A binder for this site on a LAGLIDADG domain-containing homing endonuclease faces a mixed chemical problem. The surface consists mostly of β-strands, where hydrophobic and aromatic side chains lie among polar and charged ones, so a partner has to cover the nonpolar patches while compensating for the hydrogen bonds that polar groups otherwise make with water.

The target sequence is: MIVADGSTIEWLAMPGTKPEGAEPTTLAYLAGMIDGDGYITITRSCRAGRLYHSPQVGIAGTRPEPHRLAASIWGGAINRYVPKDPSHRPQFQWCRTGAGAATVIQAIFPYLLLKIDQAMLALELWEHLEFGRCEDPFPWFSPDYDPVAYREVLRAEAIELNQSRNRVGKKAAGRLLDGRTWDQMPEVRHVG

The starting design, a 64-residue minibinder, is: MEKNIKRFTLKFRAGDELVEVPVELDLSPEGEEENAKISDEMYKEYGDAGHQAFNSSKSFLLHQ

In silico complex, binder last:
């Protein structure tokens, strides 16, 4: 018997408008939200007995406004987490998967500073998935090649990039991944 | 190996019906196989809406 603890996650599908009208300043803002409070990854899910890999991009936070903005451009889903204790703030997450995620990532790519590697992996997966619909013969579509294993490798790499950042963020109050503090980096300038 | 169990009620719309489903997830790597089974069950029971709601909520919890 599954026992819920009183918290809820409400999933809401949101219609989008056309993304081609988004201003560069809006795209840069959303890229900053993704870099700071978001994620870019490769998902794995099961549907009708089949395993699926897909690019995914999202933002999180305690305010609904950035999520509504992203959804107004690209549509997608907003999750609203409602804590058991009503004195705690709800949390929000907007995300897109698949072709929608690829569209978002391509649009914001020029403005990313932190999650560039994750974006490249997600787009590499998407190109692989789109290429599989083409008739152009590459070696990895031969009988000896396992495209699911390739997708698993890409996903594992995306997870590694995201886990390293999270783990370091908590332990690295005043340190970087290589053990140096912020003020010891050769090109850091302190404004006095 | 430390499990990472999350329990919550998942709410989503399937067609015209508002669905509420109790969910228990292990977000550790050891939970991925069971989470895939739950994903497939949500699809079988509620179609695309259930599949998307479940996997979106899992991603939400993973990236909080």
């Amino acid at each position: 018997m599954i026992v819920a603890d009183g918290s809820t996650i409400e999933w809401l599908a949101m219609p989008g408008t056309k993304p081609e009208g988004a201003e560069p300043t809006t795209l840069a803002y959303l890229a900053g939200m993704i870099d700071g409070d978001g994620y870019i990854t490769i998902t794995r899910s099961c549907r009708a007995g089949r395993l699926y890999h897909s690019p995914q991009v999202g933002i999180a936070g305690t305010r609904p406004e950035p999520h509504r903005l992203a959804a107004s451009i690209w549509g997608g889903a907003i999750n609203r987490y409602v804590p058991k204790d009503p004195s705690h703030r709800p949390q929000f997450q907007w995300c897109r998967t698949g072709a929608g995620a690829a569209t978002v990532i391509q649009a914001i790519f020029p403005y990313l500073l932190l999650k560039i590697d994750q974006a490249m992996l997600a787009l590499e997966l998407w190109e692989h998935l789109e290429f599989g619909r083409c008739e152009d013969p590459f070696p990895w579509f031969s009988p000896d090649y396992d495209p699911v294993a390739y997708r698993e490798v890409l996903r594992a790499e995306a997870i590694e990039l995201n886990q390293s950042r999270n783990r370091v963020g908590k332990k690295a109050a005043g340190r970087l991944l290589d053990g140096r503090t912020w003020d010891q980096m050769p090109e850091v300038r302190h404004v006095g | 190996m430390e499990k990472n169990i999350k329990r919550f009620t998942l709410k989503f719309r399937a067609g015209d019906e508002l669905v509420e489903v109790p969910v228990e997830l292990d977000l550790s790597p050891e939970g991925e196989e069971e989470n895939a089974k739950i994903s497939d069950e949500m699809y079988k029971e509620y179609g695309d809406a259930g599949h998307q709601a479940f996997n979106s909520s899992k991603s939400f919890l993973l990236h909080q």

All structures and binding outcomes described here are computed, not measured. In the starting model, the binder's first strand pairs with the backbone of target S7, I9 and W11, and its second strand lies against target I2. Its first helix runs along target residues R44 to G49, and its second helix crosses the strands that carry target W11, N79 and Q93. Each mutant is made from the running best, initially the starting design, and compared with it.

The first replacement, Q52→R, is in the binder's second helix, where the glutamine rests against target W11. The predicted interaction loses strength against the running best. The arginine still lies on W11, and binder N55 picks up a contact with target S45, so the contacts do not explain the loss. The added length or positive charge may suit this position poorly.

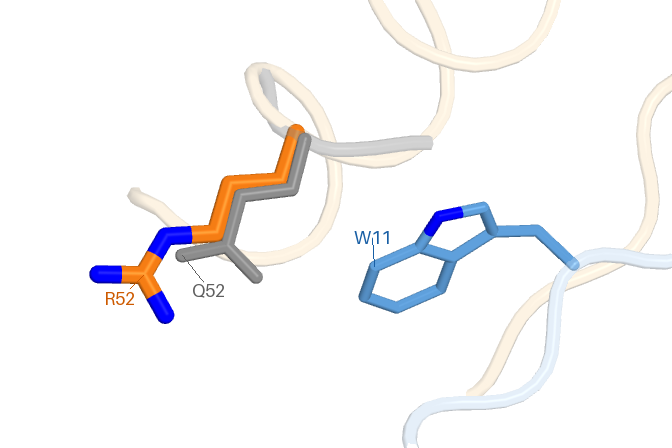
Q52→R beside target W11, with the old side chain in gray, the new one in orange and target residues in blue. Each close-up shows one of several predicted models, with close polar atoms joined by dashes; only those that persist from model to model count as bonds in the text.

F60→K changes a second-helix phenylalanine that is surrounded by target I9, N79, Y81, Q91, F92 and Q93. Predicted binding is greatly diminished. The model yields no reliable placement for this mutant, so new contacts cannot be assigned. A likely cause is the cost of stripping water from a charged amine among neighbors that offer no counter-charge.

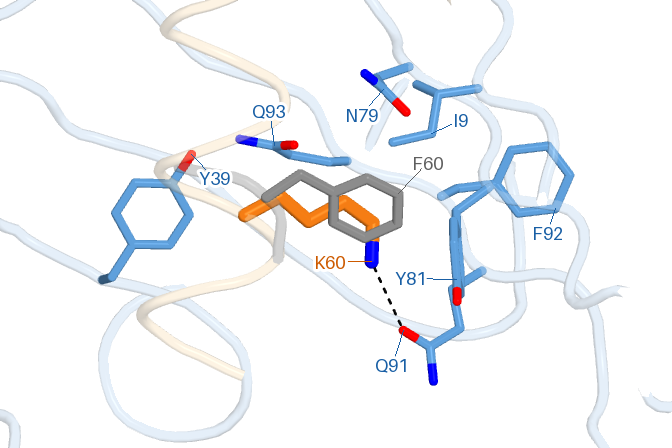
F60→K, shown with target I9, N79, Y81, Q91, F92 and Q93.

In the same helix, S57→V replaces a serine that sits against target I9. This mutant is predicted to bind far less tightly than the running best. Valine keeps the I9 contact, and binder R7 and S56 now touch target D5 and W11, respectively. However, binder R7 loses its backbone hydrogen bond to target S7, and binder L10 comes off target I9. The larger, β-branched side chain may crowd the place where the binder's helix and first strand meet the target.

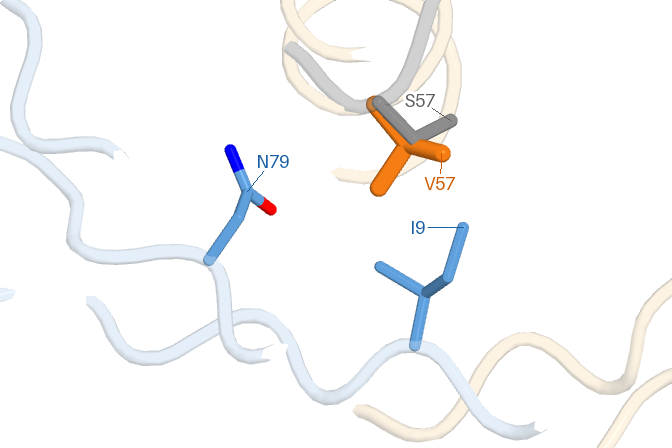
S57→V, shown with target I9 and N79.

V23→T falls in the second strand, at a valine that only grazes target I2. With it introduced, the computed affinity holds steady, and the running best is retained. Threonine makes the same marginal contact, which suggests that exchanging a methyl for a hydroxyl matters little at this edge of the interface.

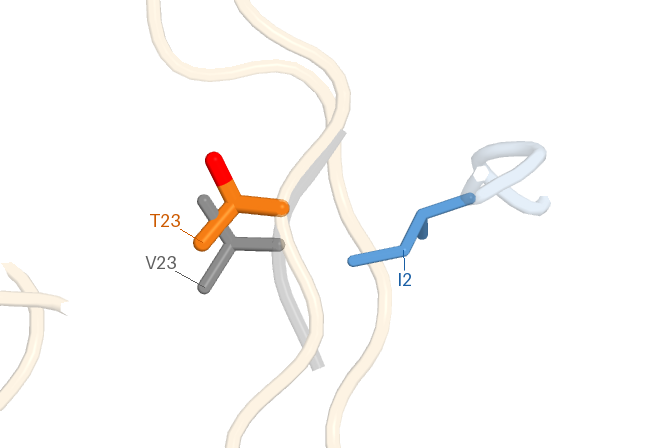
V23→T beside target I2.

F60→Y adds a hydroxyl to the binder ring lodged among target I9, N79, Y81 and Q91 to Q93. The mutant is predicted to rank below the running best. Tyrosine remains against target Y81 and Q93 and forms a hydrogen bond to Q91, but no longer packs with I9, N79 or F92, and binder Q64 loses its own bond to target Q91. Accommodating the hydroxyl appears to shift the ring, sacrificing packing merely to exchange one hydrogen bond for another.

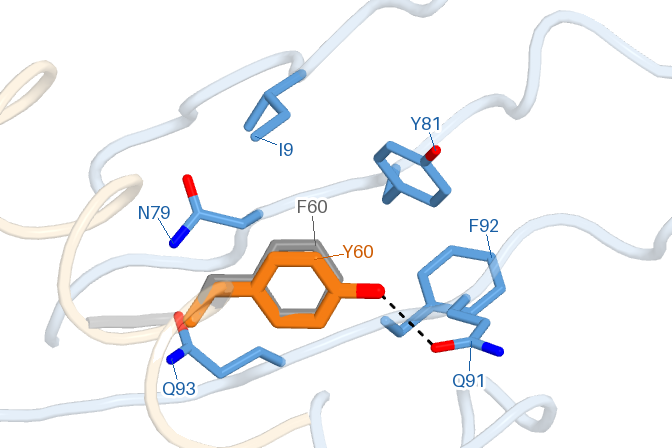
F60→Y among target I9, N79, Y81, Q91, F92 and Q93.

Q52→Y puts an aromatic ring in place of the second-helix glutamine that touches target W11. The target is expected to find this mutant a much looser partner. Tyrosine keeps the W11 contact and hydrogen-bonds to the backbone of target C95. Meanwhile binder F8 gains contact with target S7, and binder R7 loses its backbone bond to that serine. The bulky ring may alter how the binder sits, although these modest changes hardly account for so large a loss.

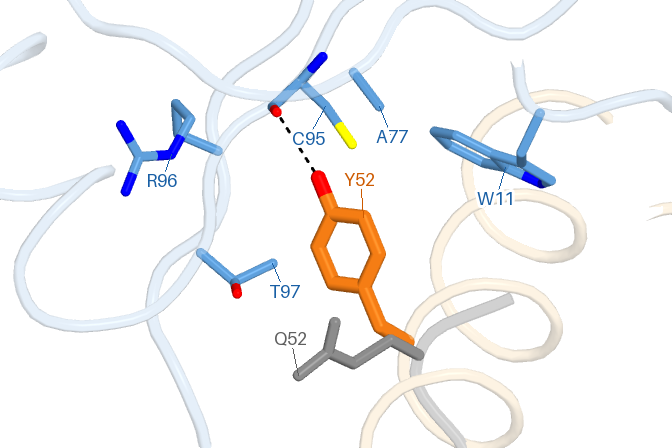
Q52→Y, shown with target W11, A77, C95, R96 and T97.

Near the end of the second helix, H63→I replaces a histidine that lies against target Y39 and T41. The modelled interaction is weaker than that of the running best. Isoleucine reaches only Y39. A flat, polar ring plausibly matches these hydroxyl-bearing neighbors better than a branched hydrocarbon does.

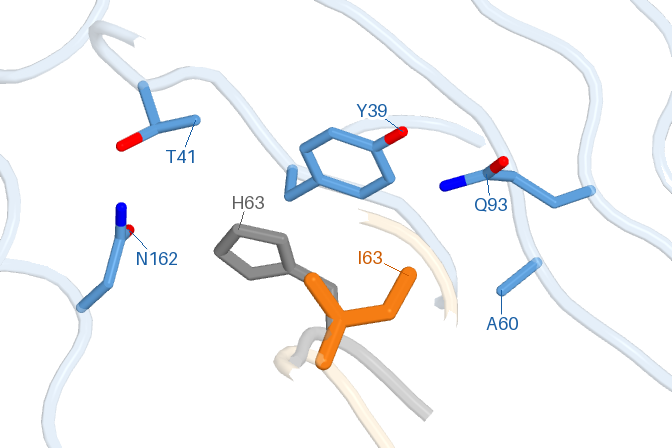
H63→I, shown with target Y39, T41, A60, Q93 and N162.

E32→L is in the first helix, where the glutamate forms salt bridges with target R44 and R155. Computed binding is diminished. Leucine finds no consistent partner on the target, and the loss probably reflects the removal of the negative charge that complements both arginines.

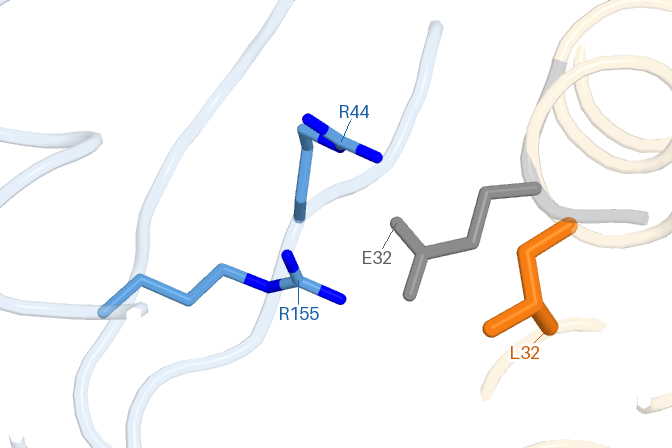
E32→L beside target R44 and R155.

F60→M substitutes a flexible thioether for the binder ring that contacts target I9, N79, Y81 and Q91 to Q93. This mutant is predicted to bind more tightly, and it becomes the running best. Methionine packs with the same residues, apart from I9 in this model, and adds a backbone hydrogen bond to target Q93. Its chain is nonpolar but can bend, which may let the helix settle more closely onto the target strands.

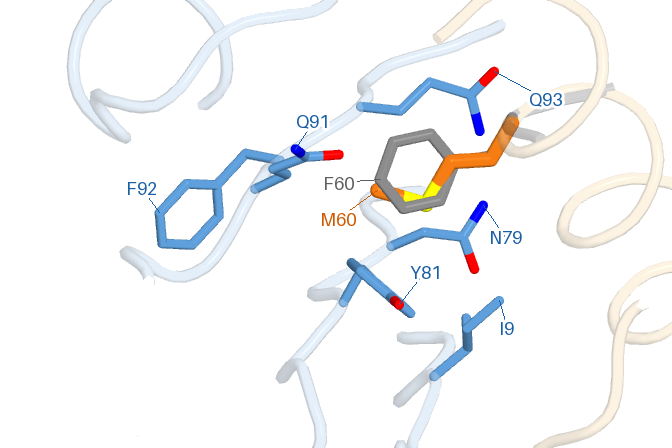
F60→M among target I9, N79, Y81, Q91, F92 and Q93.

With M60 in place, A36→L enlarges a first-helix alanine that scarcely reaches target C46. The predicted affinity rises, and this replacement also joins the running best. Leucine lies against target R44, S45, C46 and L51. In addition, binder E32 packs against target R44, binder D40 forms a main-chain hydrogen bond with target C46, and binder S56 gains a backbone bond to target N79. Leucine seems to fill space that alanine leaves empty, steadying the surrounding interface.

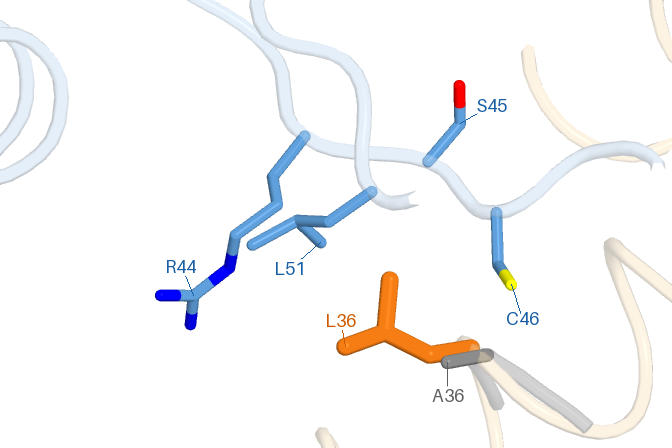
A36→L among target R44, S45, C46 and L51.

One turn along that helix, S39→Y replaces a serine that hydrogen-bonds to the backbone of target C46. The mutant is predicted to rank alongside the running best and is not kept. The tyrosine packs against target S45 and C46 in place of that bond, and binder S56 gains a hydrogen bond to target W11. Binder E32 loses its packing with target R44, and binder D40 its main-chain bond to target C46. The gains and losses apparently cancel.

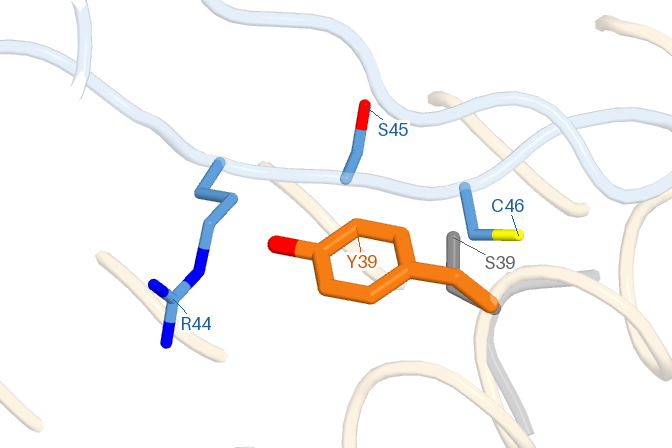
S39→Y beside target R44, S45 and C46.

N55→H alters a second-helix asparagine that only brushes target R44 and S45. The target is expected to find it an essentially unchanged partner, and asparagine stays. Histidine hydrogen-bonds to target T43 and rests on T43 and S45. These extra contacts may only repay the cost of displacing water from a polar surface.

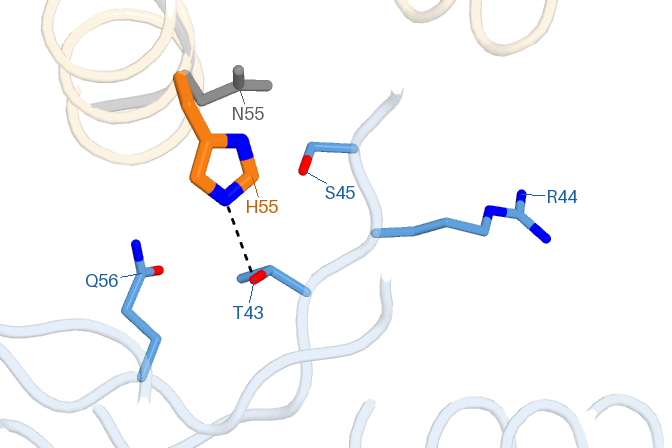
N55→H, shown with target T43, R44, S45 and Q56.

Q52→E turns the binder amide lying on target W11 into a carboxylate. The predicted interaction keeps the strength of the running best, which is retained. Glutamate still touches W11, binder H51 gains packing with target S45, and binder S56 loses its backbone bond to target N79. Although arginine and tyrosine are tested in an earlier design, the comparison suggests that this position prefers a side chain of about glutamine's size.

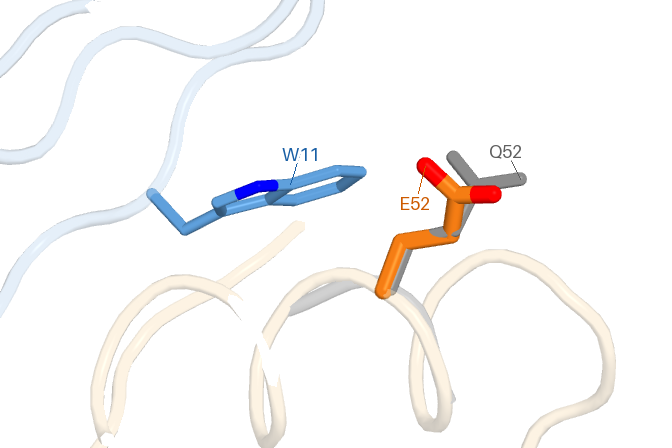
Q52→E beside target W11.

S39→Q lengthens the first-helix residue that bonds to the backbone of target C46. Modelled binding is preserved, and the replacement is not carried forward. Glutamine maintains that hydrogen bond and adds contact with target S45, while binder D40 loses its main-chain bond to target C46. As with tyrosine, a larger side chain here seems to gain contact at a neighbor's expense.

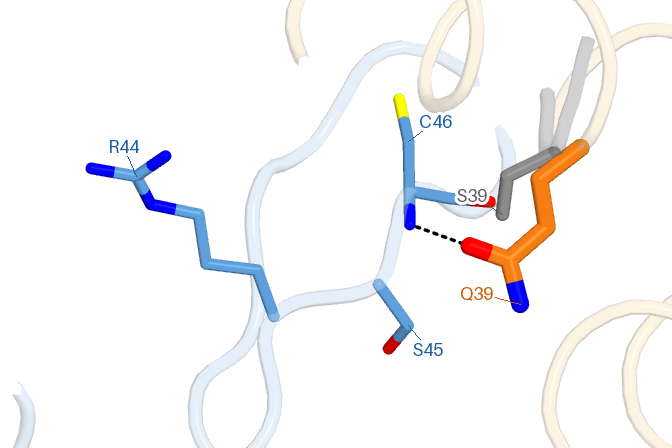
S39→Q beside target R44, S45 and C46.

S57→A removes the hydroxyl from the second-helix serine next to target I9. The mutant is predicted to bind about as tightly as the running best, so serine remains. Alanine holds the I9 contact, and binder R7 comes to touch target D5. Taken with the valine mutant, this implies that small size matters more here than the hydroxyl.

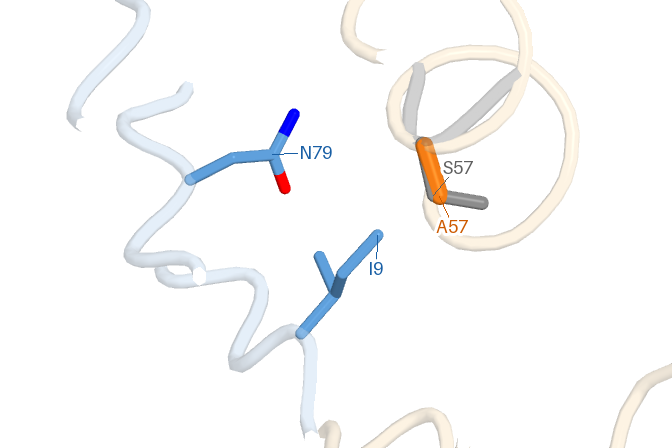
S57→A, shown with target I9 and N79.

In the first strand, F12→Y modifies a phenylalanine that leans on target W11. The computed affinity stays level, and the running best is unchanged. Tyrosine keeps the W11 contact, although binder L36 no longer touches target C46. The ring common to both residues probably supplies what this position needs.

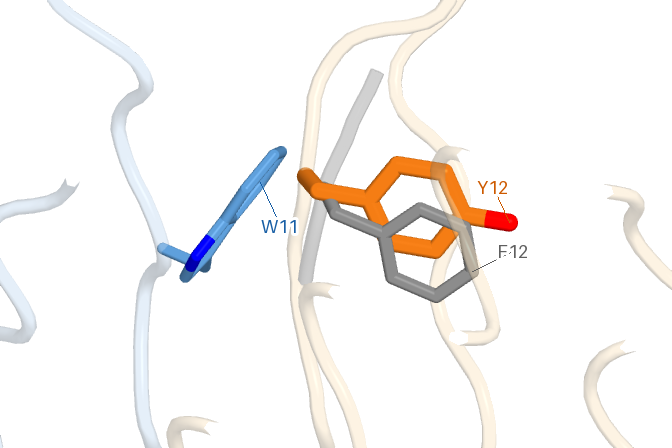
F12→Y beside target W11.

L10→M, in the same strand, replaces a leucine in contact with target I9. The mutant is expected to rank level with the running best and is not adopted. Methionine only skims I9, which suggests that close packing by this particular side chain is dispensable, perhaps because several other binder residues also cover I9.

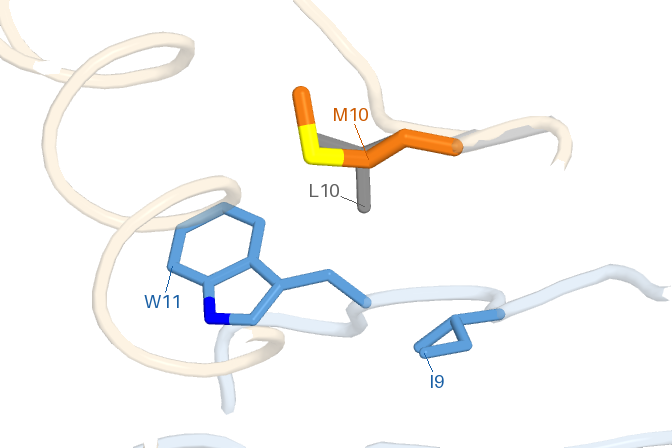
L10→M beside target I9 and W11.

The best design overall carries F60→M and A36→L. It is predicted to bind far better than the starting design, and its interface is modelled with confidence.

Its sequence is: MEKNIKRFTLKFRAGDELVEVPVELDLSPEGEEENLKISDEMYKEYGDAGHQAFNSSKSMLLHQ

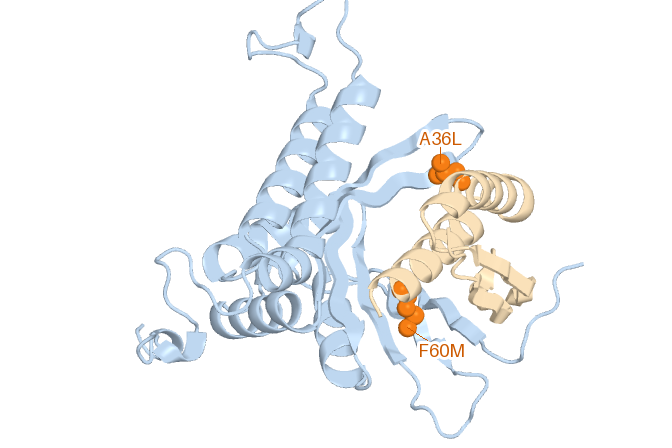
The whole final complex, with the target in pale blue, the binder in pale orange and the changed side chains, L36 and M60, as orange spheres.

The predictions favor a binder that combines strand pairing with closely fitted helices. In the final model, binder T9 and K11 pair with the backbone of target S7, I9 and W11, while binder F8, L10 and L61 cover target I9 and an aromatic residue at binder position 12 covers target W11. On the first helix, the predictions favor leucine at position 36, against target R44 to C46 and L51, and an acidic residue at position 32, facing target R44 and R155. On the second helix, they favor flexible, nonpolar methionine at position 60, serine or alanine at 57, glutamine or glutamate at 52, and histidine over isoleucine at 63.

The predictions weigh most heavily against lysine at binder position 60, valine at 57 and tyrosine at 52, and also against tyrosine at 60, arginine at 52 and leucine at 32. Binder positions 10, 12, 23, 39 and 55 tolerate the replacements tested without a predicted gain. An added hydrogen bond or contact is not enough by itself: both predicted improvements come from nonpolar side chains that appear to fit the available space and that are accompanied by new backbone hydrogen bonds.